Engineer: The target is a bacterial glucose 1-dehydrogenase: MKTDMRLKNQVAIVTGAARGIGQQYCLALAGEGAQLIAIDILSCADTLAKIHQAGGQALEISADVAEPQQVEAMIAQVLQRYHRIDILINNAALIPPLTAFDQVSEAIWDRVMATNVKSMWLCSKAVIPSMRQQGKGKIINISSDTVWAGTPMLLPYVASKGAILAFTRALARELAGTGINVNCVTPGFTVTEGVQQMADPETVGYIQQMVVEGQIIKRRQQPTDLAGVVVFLASEDSDFITGQTINVDGGFTHH

The starting minibinder is: SLRDENGKVSFEEFLEAKRLVKKYLGDKIDFVQVTNILINYLVIANQYGMTLDEFEDVLKRMQ

Backbone model:
């Protein structure tokens, strides 16, 4: 039984918050007492409803995180209302069509890089002045375990997710002495409500069994396995961890 | 179409996607890579409407 809140009174921004694992990060952070700011181009109404039903606090802001002016406007709204930003989860991502490496269009390449990488720079740039003034802040960048697998047919996606590791290291270095931590997570496969809408239950069960067969930990990964690491990296317990990448896939891949 | 009435990927379609991966790439990639490709097939079939024929065309390009 949890009797205290690890993130009480902290202001947390999650991008890509409308559904999937991003929604689970929102629920976990708000469940630890954070004021949750859910950011997506899609409606976050379901995420907000779930947080409020659990007794948490949240609001949403619609923004395309690849658009500089929308990011600046979104951050200005958060600061005007709350006067601080403590936690940024850079989770928004685009998964492109499966394509052979020589058939990837420049348009798809650019869109993937803008959504998956440039967005993290734009959001980080916008929140860091507040975190610097506070002498503390947590930036968590969500990559993918496909960077360790080298998954074929996803070249622009894998490249973009690999760039996040380097971005994390470089930004953490530039923030030396500020009290701001920058870390990365490479998640493994976790079934959410969204995945269950994509295929019949037998198919979902089959792919989950394939994943478990490839994992060292022989059970299905749960949203709490990922969310727990994100909460840890958002909390004071990770104050001596920065510039790092933590792989959370039950040993499906390793580096 | 092997997708069900709601546009979800059926088990039959999924097994065919798995067979196609093994047919064209089976000696070039390991189990982790096969599994990741199939996870992403489910996503892409839903998000972009990718068909098994389009998927097979990509696989043929890679052999």
């Amino acid at each position: 039984m949890k009797t205290d809140m690890r993130l009480k009174n902290q202001v947390a921004i999650v991008t890509g918050a409308a559904r999937g694992i991003g929604q689970q990060y929102c629920l976990a952070l708000a469940g630890e007492g954070a004021q949750l700011i859910a950011i997506d181009i899609l409606s976050c109404a379901d995420t907000l409803a779930k947080i409020h039903q659990a007794g948490g606090q949240a609001l949403e802001i619609s923004a395309d995180v690849a658009e500089p002016q929308q990011v600046e406007a979104m951050i200005a709204q958060v600061l005007q209302r709350y006067h601080r930003i403590d936690i940024l989860i850079n989770n928004a991502a685009l998964i492109p069509p499966l394509t052979a490496f020589d058939q990837v269009s420049e348009a798809i390449w650019d869109r993937v890089m803008a959504t998956n990488v440039k967005s993290m720079w734009l959001c980080s740039k916008a929140v860091i002045p507040s975190m610097r003034q506070q002498g503390k802040g947590k930036i968590i960048n969500i990559s993918s375990d496909t960077v360790w697998a080298g998954t074929p047919m996803l070249l622009p996606y894998v490249a973009s997710k690999g760039a996040i590791l380097a971005f994390t290291r470089a930004l953490a270095r530039e923030l030396a002495g500020t009290g701001i931590n920058v870390n990365c997570v490479t998640p493994g496969f976790t079934v959410t409500e969204g995945v269950q809408q994509m295929a019949d239950p037998e198919t979902v069960g089959y792919i989950q069994q394939m994943v478990v067969e490839g994992q060292i930990i022989k059970r299905r990964q749960q949203p709490t396995d990922l969310a727990g690491v994100v909460v840890f990296l958002a909390s004071e317990d990770s104050d001596f961890i920065t510039g790092q990448t933590i792989n959370v896939d039950g040993g499906f891949t390793h580096h | 179409s092997l997708r069900d009435e709601n546009g979800k990927v059926s088990f039959e379609e999924f097994l065919e996607a798995k067979r196609l991966v093994k047919k064209y790439l089976g000696d070039k990639i390991d189990f982790v890579q096969v599994t990741n490709i199939l996870i992403n097939y489910l996503v892409i079939a839903n998000q972009y409407g990718m068909t098994l024929d389009e998927f097979e065309d990509v696989l043929k390009r890679m052999q």

Analyst: Every structure and outcome here is a computed prediction, with nothing measured in a lab.

Engineer: The first round puts L38N+N40T in the binder's second helix and M50F in the loop after it. How does that fare?

Analyst: It ranks lower, so the start remains the running best. Binder L38 rests against target M210, which N38 only grazes. T40 keeps target L154 and adds L98, while F50 adds target P97. Trading a hydrophobic contact for a polar amide may outweigh those gains, but no edit is isolated.

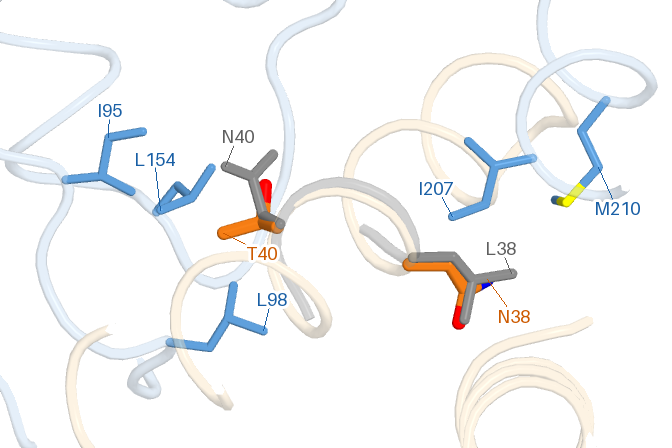
N40T and L38N near target L98, L154 and M210, with old side chains gray, new ones orange and target residues blue. In every panel, a dashed line is a polar contact in that particular model; only those that persist from model to model count as bonds in the text.

Engineer: What about F11D, in the first helix?

Analyst: The modelled interaction gets weaker. The binder's ring lies against target E202, T203 and Y206. Aspartate loses that packing and a backbone hydrogen bond to target D200, keeping only the one to T203. A short acid probably covers too little here, and sits poorly beside the target's own acids.

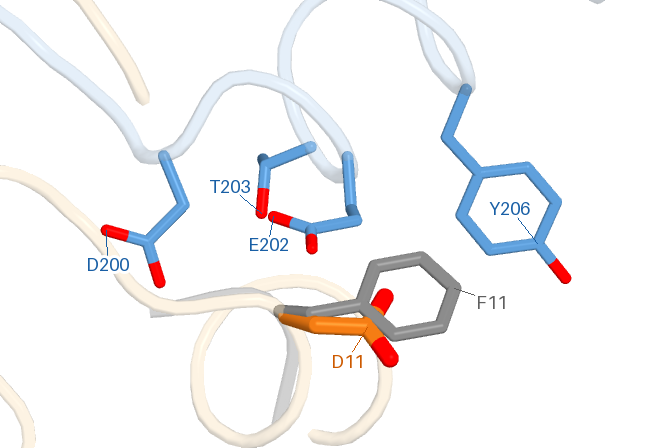
F11D beside target D200, E202, T203 and Y206.

Engineer: And K18N+Q33Y+F55W, one edit in each helix?

Analyst: That is a far poorer predicted binder, with no reliable placement on the target. Beforehand, binder K18 hydrogen-bonds to target Y206, Q33 bonds to the backbone of target A149, and F55 sits against target L98 and M153. Lost bonds or added bulk could be responsible, but there are no trustworthy new contacts to judge from.

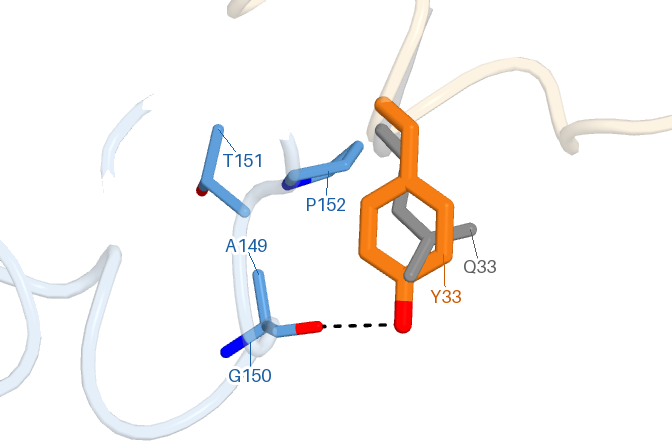
Q33Y with target A149, G150, T151 and P152.

Engineer: What does N36D+L38M do in the second helix?

Analyst: It ranks about level and is not kept. Binder D36 retains the hydrogen bond to target T151 and adds one to T146, but brings its negative charge near target D145. M38 only brushes target I207 and M210. The gains and costs may cancel.

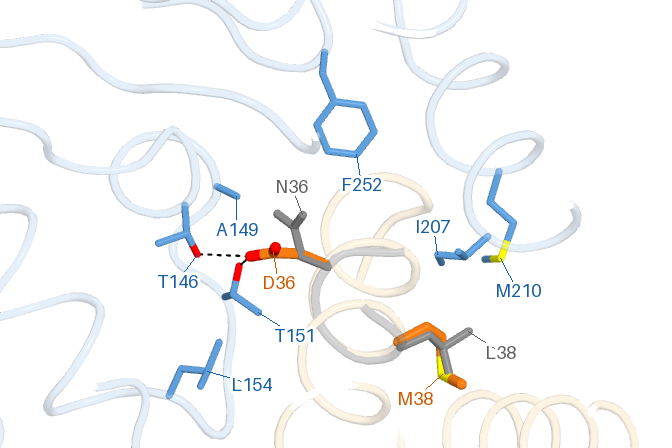
N36D and L38M among target T146, T151, I207 and M210.

Engineer: Next is L38W+R61K, in the second and third helices.

Analyst: It ranks far lower, and the binder docks differently. W38 still meets target M210. Binder R61 has a salt bridge to target D102 and touches A100 and Q103, whereas K61 holds no lasting contact. The bulky indole may displace the binder, or the lost arginine may release it.

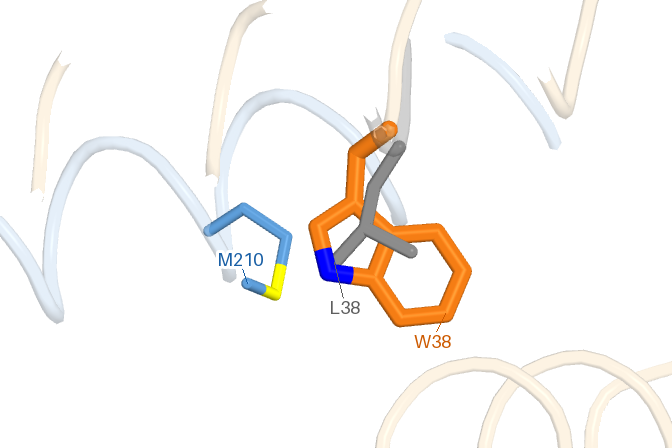
L38W by target M210, with the old binder laid onto the new pose.

Engineer: How about K18Y alone, in the first helix?

Analyst: The modelled interaction is essentially unchanged, so the start stays. Tyrosine gives up lysine's hydrogen bond to target Y206 but still lies against that ring. It also reaches target M210, which binder F14 lets go. That hydrogen bond appears dispensable.

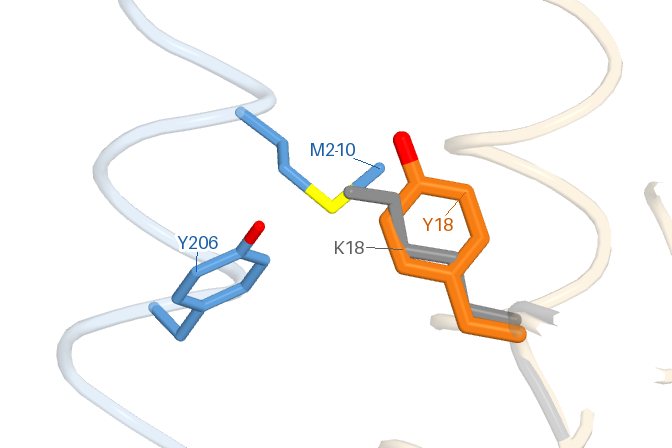
K18Y next to target Y206 and M210.

Engineer: Then D4N+N40D+L42V, in the opening loop and second helix?

Analyst: This is a better predicted binder and becomes the running best. Binder N4 grazes target D200, where D4 has no stable contact. D40 stays on target L154, and the smaller V42 keeps target I207 but loses A199. Elsewhere, binder I44 gains target L154 and V58 gains target A100, though other contacts lapse, including K18's hydrogen bond. Removing a negative charge near D200 may help, but the edits cannot be credited separately.

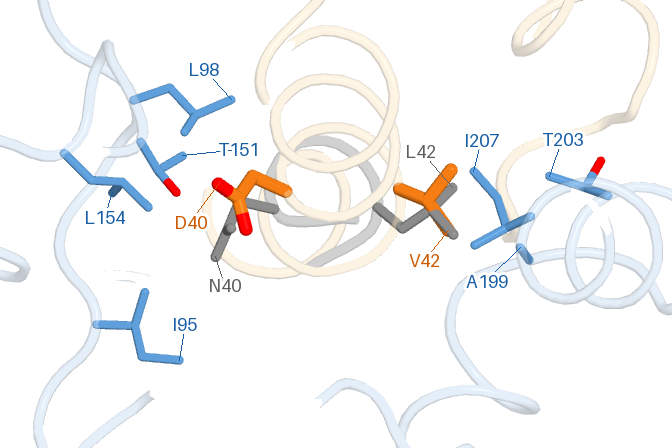
L42V and N40D with target L154, A199 and I207.

Engineer: On that design, what does N36E do in the second helix?

Analyst: The ranking hardly moves, and N36 stays. Glutamate keeps the hydrogen bond to target T151 and extends to F252, but comes close to the acidic D145. As with aspartate, repulsion may offset the extra contact.

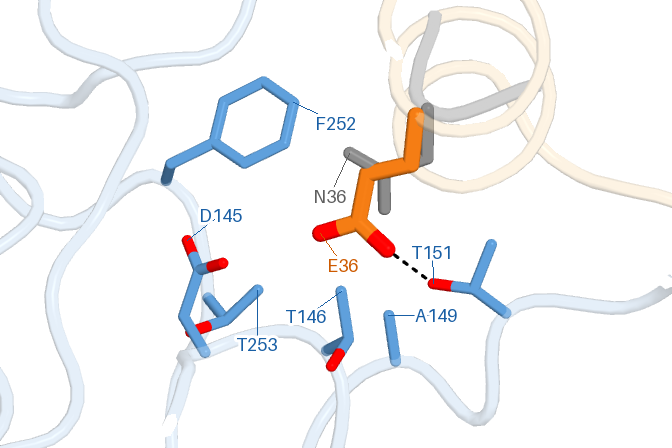
N36E near target D145, T151 and F252.

Engineer: And F11Y+R61E, in the first and third helices?

Analyst: The pair ranks lower. Binder Y11 keeps its backbone hydrogen bonds but stops packing against target T203. E61 loses arginine's contacts and puts a like charge beside target D102 in place of the salt bridge. That reversal is a plausible cause, though tyrosine may contribute.

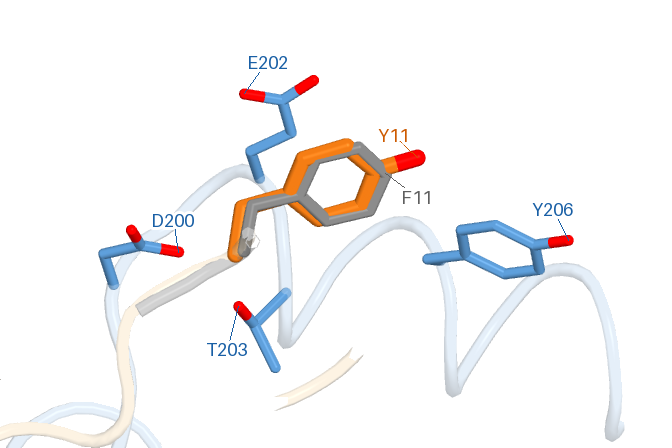
F11Y alongside target D200, E202, T203 and Y206.

Engineer: What happens with I39F, midway along the second helix?

Analyst: It gives a poorer predicted binder. Isoleucine nestles among target F189, I207 and V211. Phenylalanine loses V211, and binder V42 comes off target I207. This hydrophobic patch seems to fit a branched side chain better than a broad ring.

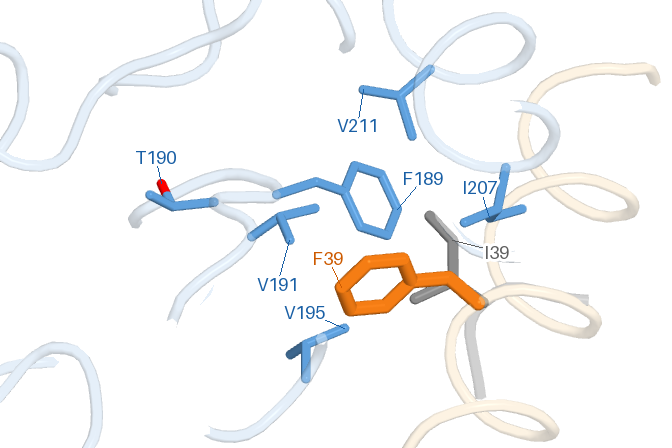
I39F among target F189, I207 and V211.

Engineer: How does F11L+N46K do, in the first and second helices?

Analyst: The modelled interaction gets stronger, and both edits join the running best. Binder L11 keeps target E202, Y206 and the backbone bond to T203, preserving packing that aspartate loses. K46 stays against target M198 and adds a hydrogen bond to the backbone of Q197. Binder N4 now bonds to target D200, and V9 to target T203. Together the edits may seat the opening loop more closely.

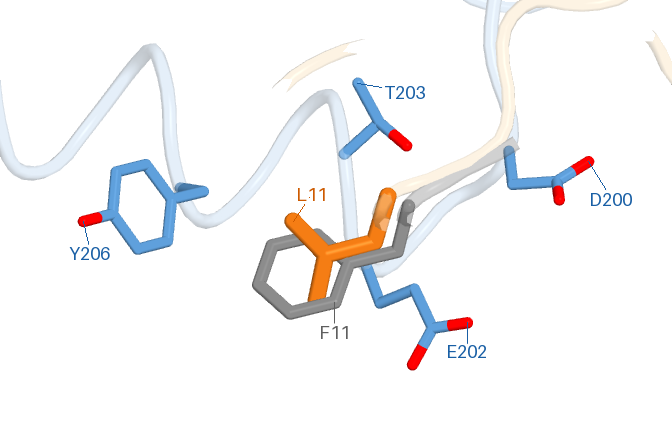
F11L with target D200, E202, T203 and Y206.

Engineer: What about F14E+L15I, neighbors in the first helix?

Analyst: They rank far lower, and no dependable pose emerges. In the running best, binder F14 spans target T203, Y206, I207 and M210, while L15 touches Y206. Putting a charge on that largely hydrophobic face is the likelier problem, although L15I is not tested apart.

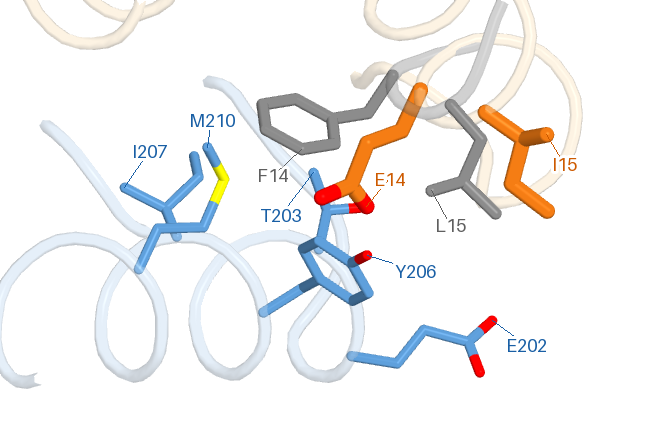
F14E and L15I near target Y206, I207 and M210, with the variant laid onto the earlier design's pose.

Engineer: And N4L, in the opening loop?

Analyst: The modelled interaction weakens. Leucine touches target D200, but its side chain cannot make asparagine's hydrogen bond. Binder K46 also loses its bond to target Q197. Although V42 and V43 gain target M198, a neutral polar side chain seems to suit position 4 better.

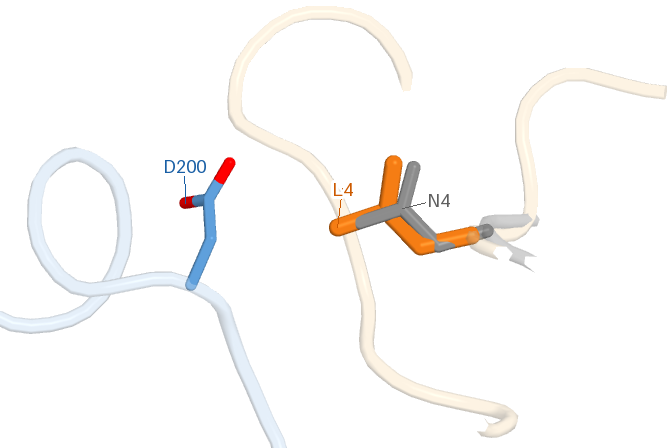
N4L beside target D200.

Engineer: N4D+L11F+K46N restores three starting residues. How does it compare?

Analyst: It ranks lower than the running best. Binder D4 loses the bond to target D200, F11 recovers its earlier contacts, and N46 bonds to the backbone of target M198 instead of Q197. Binder V9 loses its bond to target T203. This supports N4, L11 and K46 as a set, without separating them.

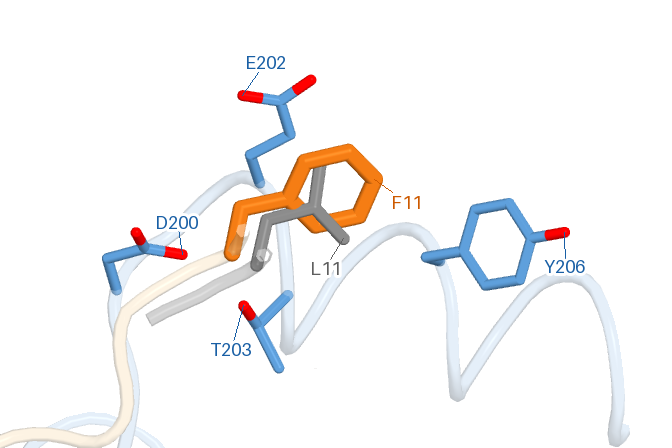
L11F near target D200, E202, T203 and Y206.

Engineer: What does I37Y do in the second helix?

Analyst: It makes a much poorer predicted binder. Tyrosine meets target P152 and M153 just as isoleucine does, but binder N36, Y41 and I44 lose their packing against target T151, L98 and I95, respectively. The larger ring may wedge the helix away, though the contacts do not fully explain so large a drop.

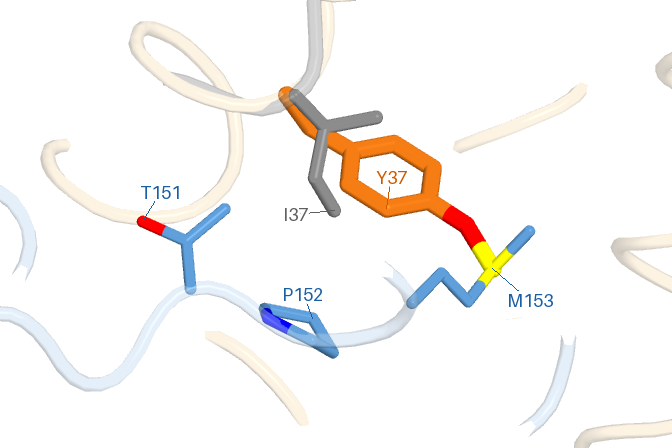
I37Y by target T151, P152 and M153.

Engineer: And D40F, on the same helix?

Analyst: That ranks higher and becomes the running best. Aspartate touches only target L154, while phenylalanine also reaches I95, T146 and Y157. Binder Q33 regains target P152 too. The ring appears to fill a mostly hydrophobic pocket that asparagine, threonine and aspartate leave partly empty.

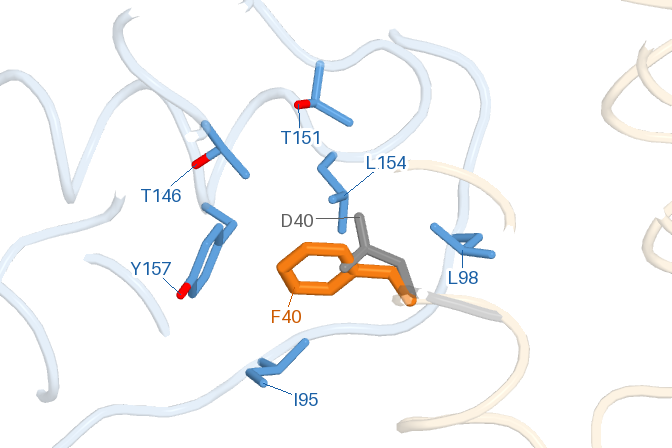
D40F among target I95, T146, L154 and Y157.

Engineer: What about K8L+Y41R+V58F, across the opening loop and the second and third helices?

Analyst: The modelled interaction gets much weaker, so none is kept. Binder L8 still lies along the target but loses lysine's hydrogen bond to the backbone of target Q196. R41 keeps target L98. Binder V58 fits against target T99, A100 and M153, whereas F58 only skims L98 and M153. The lost bond and a poorly fitting ring could both matter.

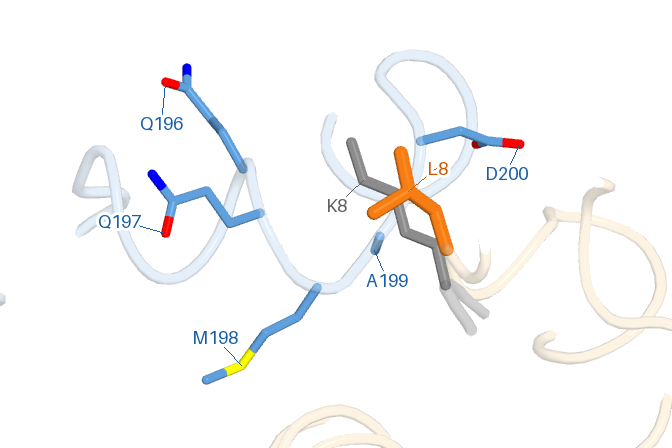
K8L along target Q196, Q197, M198, A199 and D200.

Engineer: Which design is best overall?

Analyst: The one carrying D4N+F11L+N40F+L42V+N46K, which ranks far higher than the start and has a confidently predicted interface: SLRNENGKVSLEEFLEAKRLVKKYLGDKIDFVQVTNILIFYVVIAKQYGMTLDEFEDVLKRMQ

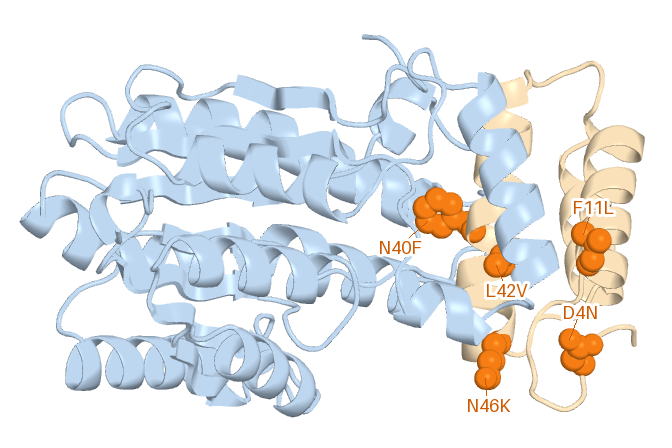
The whole final complex, with the target pale blue, the binder pale orange and side chains that differ from the start as orange spheres.

Engineer: So what does this target want from a binder?

Analyst: The predictions favor a hydrophobic second helix with side chains sized to each site: an aromatic at 40 for the pocket around target L154 and Y157, isoleucine at 37 against target P152 and M153, and isoleucine at 39 against target F189, I207 and V211. Binder L11, F14 and L38 cover the target helix bearing Y206 and M210, while F55 and V58 cover the loops around target L98 and M153.

At the edges, they favor hydrogen-bond donors: binder N4 toward target D200, and K8 and K46 toward the target's backbone. R61 stays too, although the evidence for it and both lysines comes only from combined edits.

They disfavor aromatic rings at 37 and 39, aspartate at 11 and leucine at 4. Less certainly, they also disfavor acids at 14 and 61 and large rings at 38 and 58. An acid at 36, close to target D145, brings no predicted gain.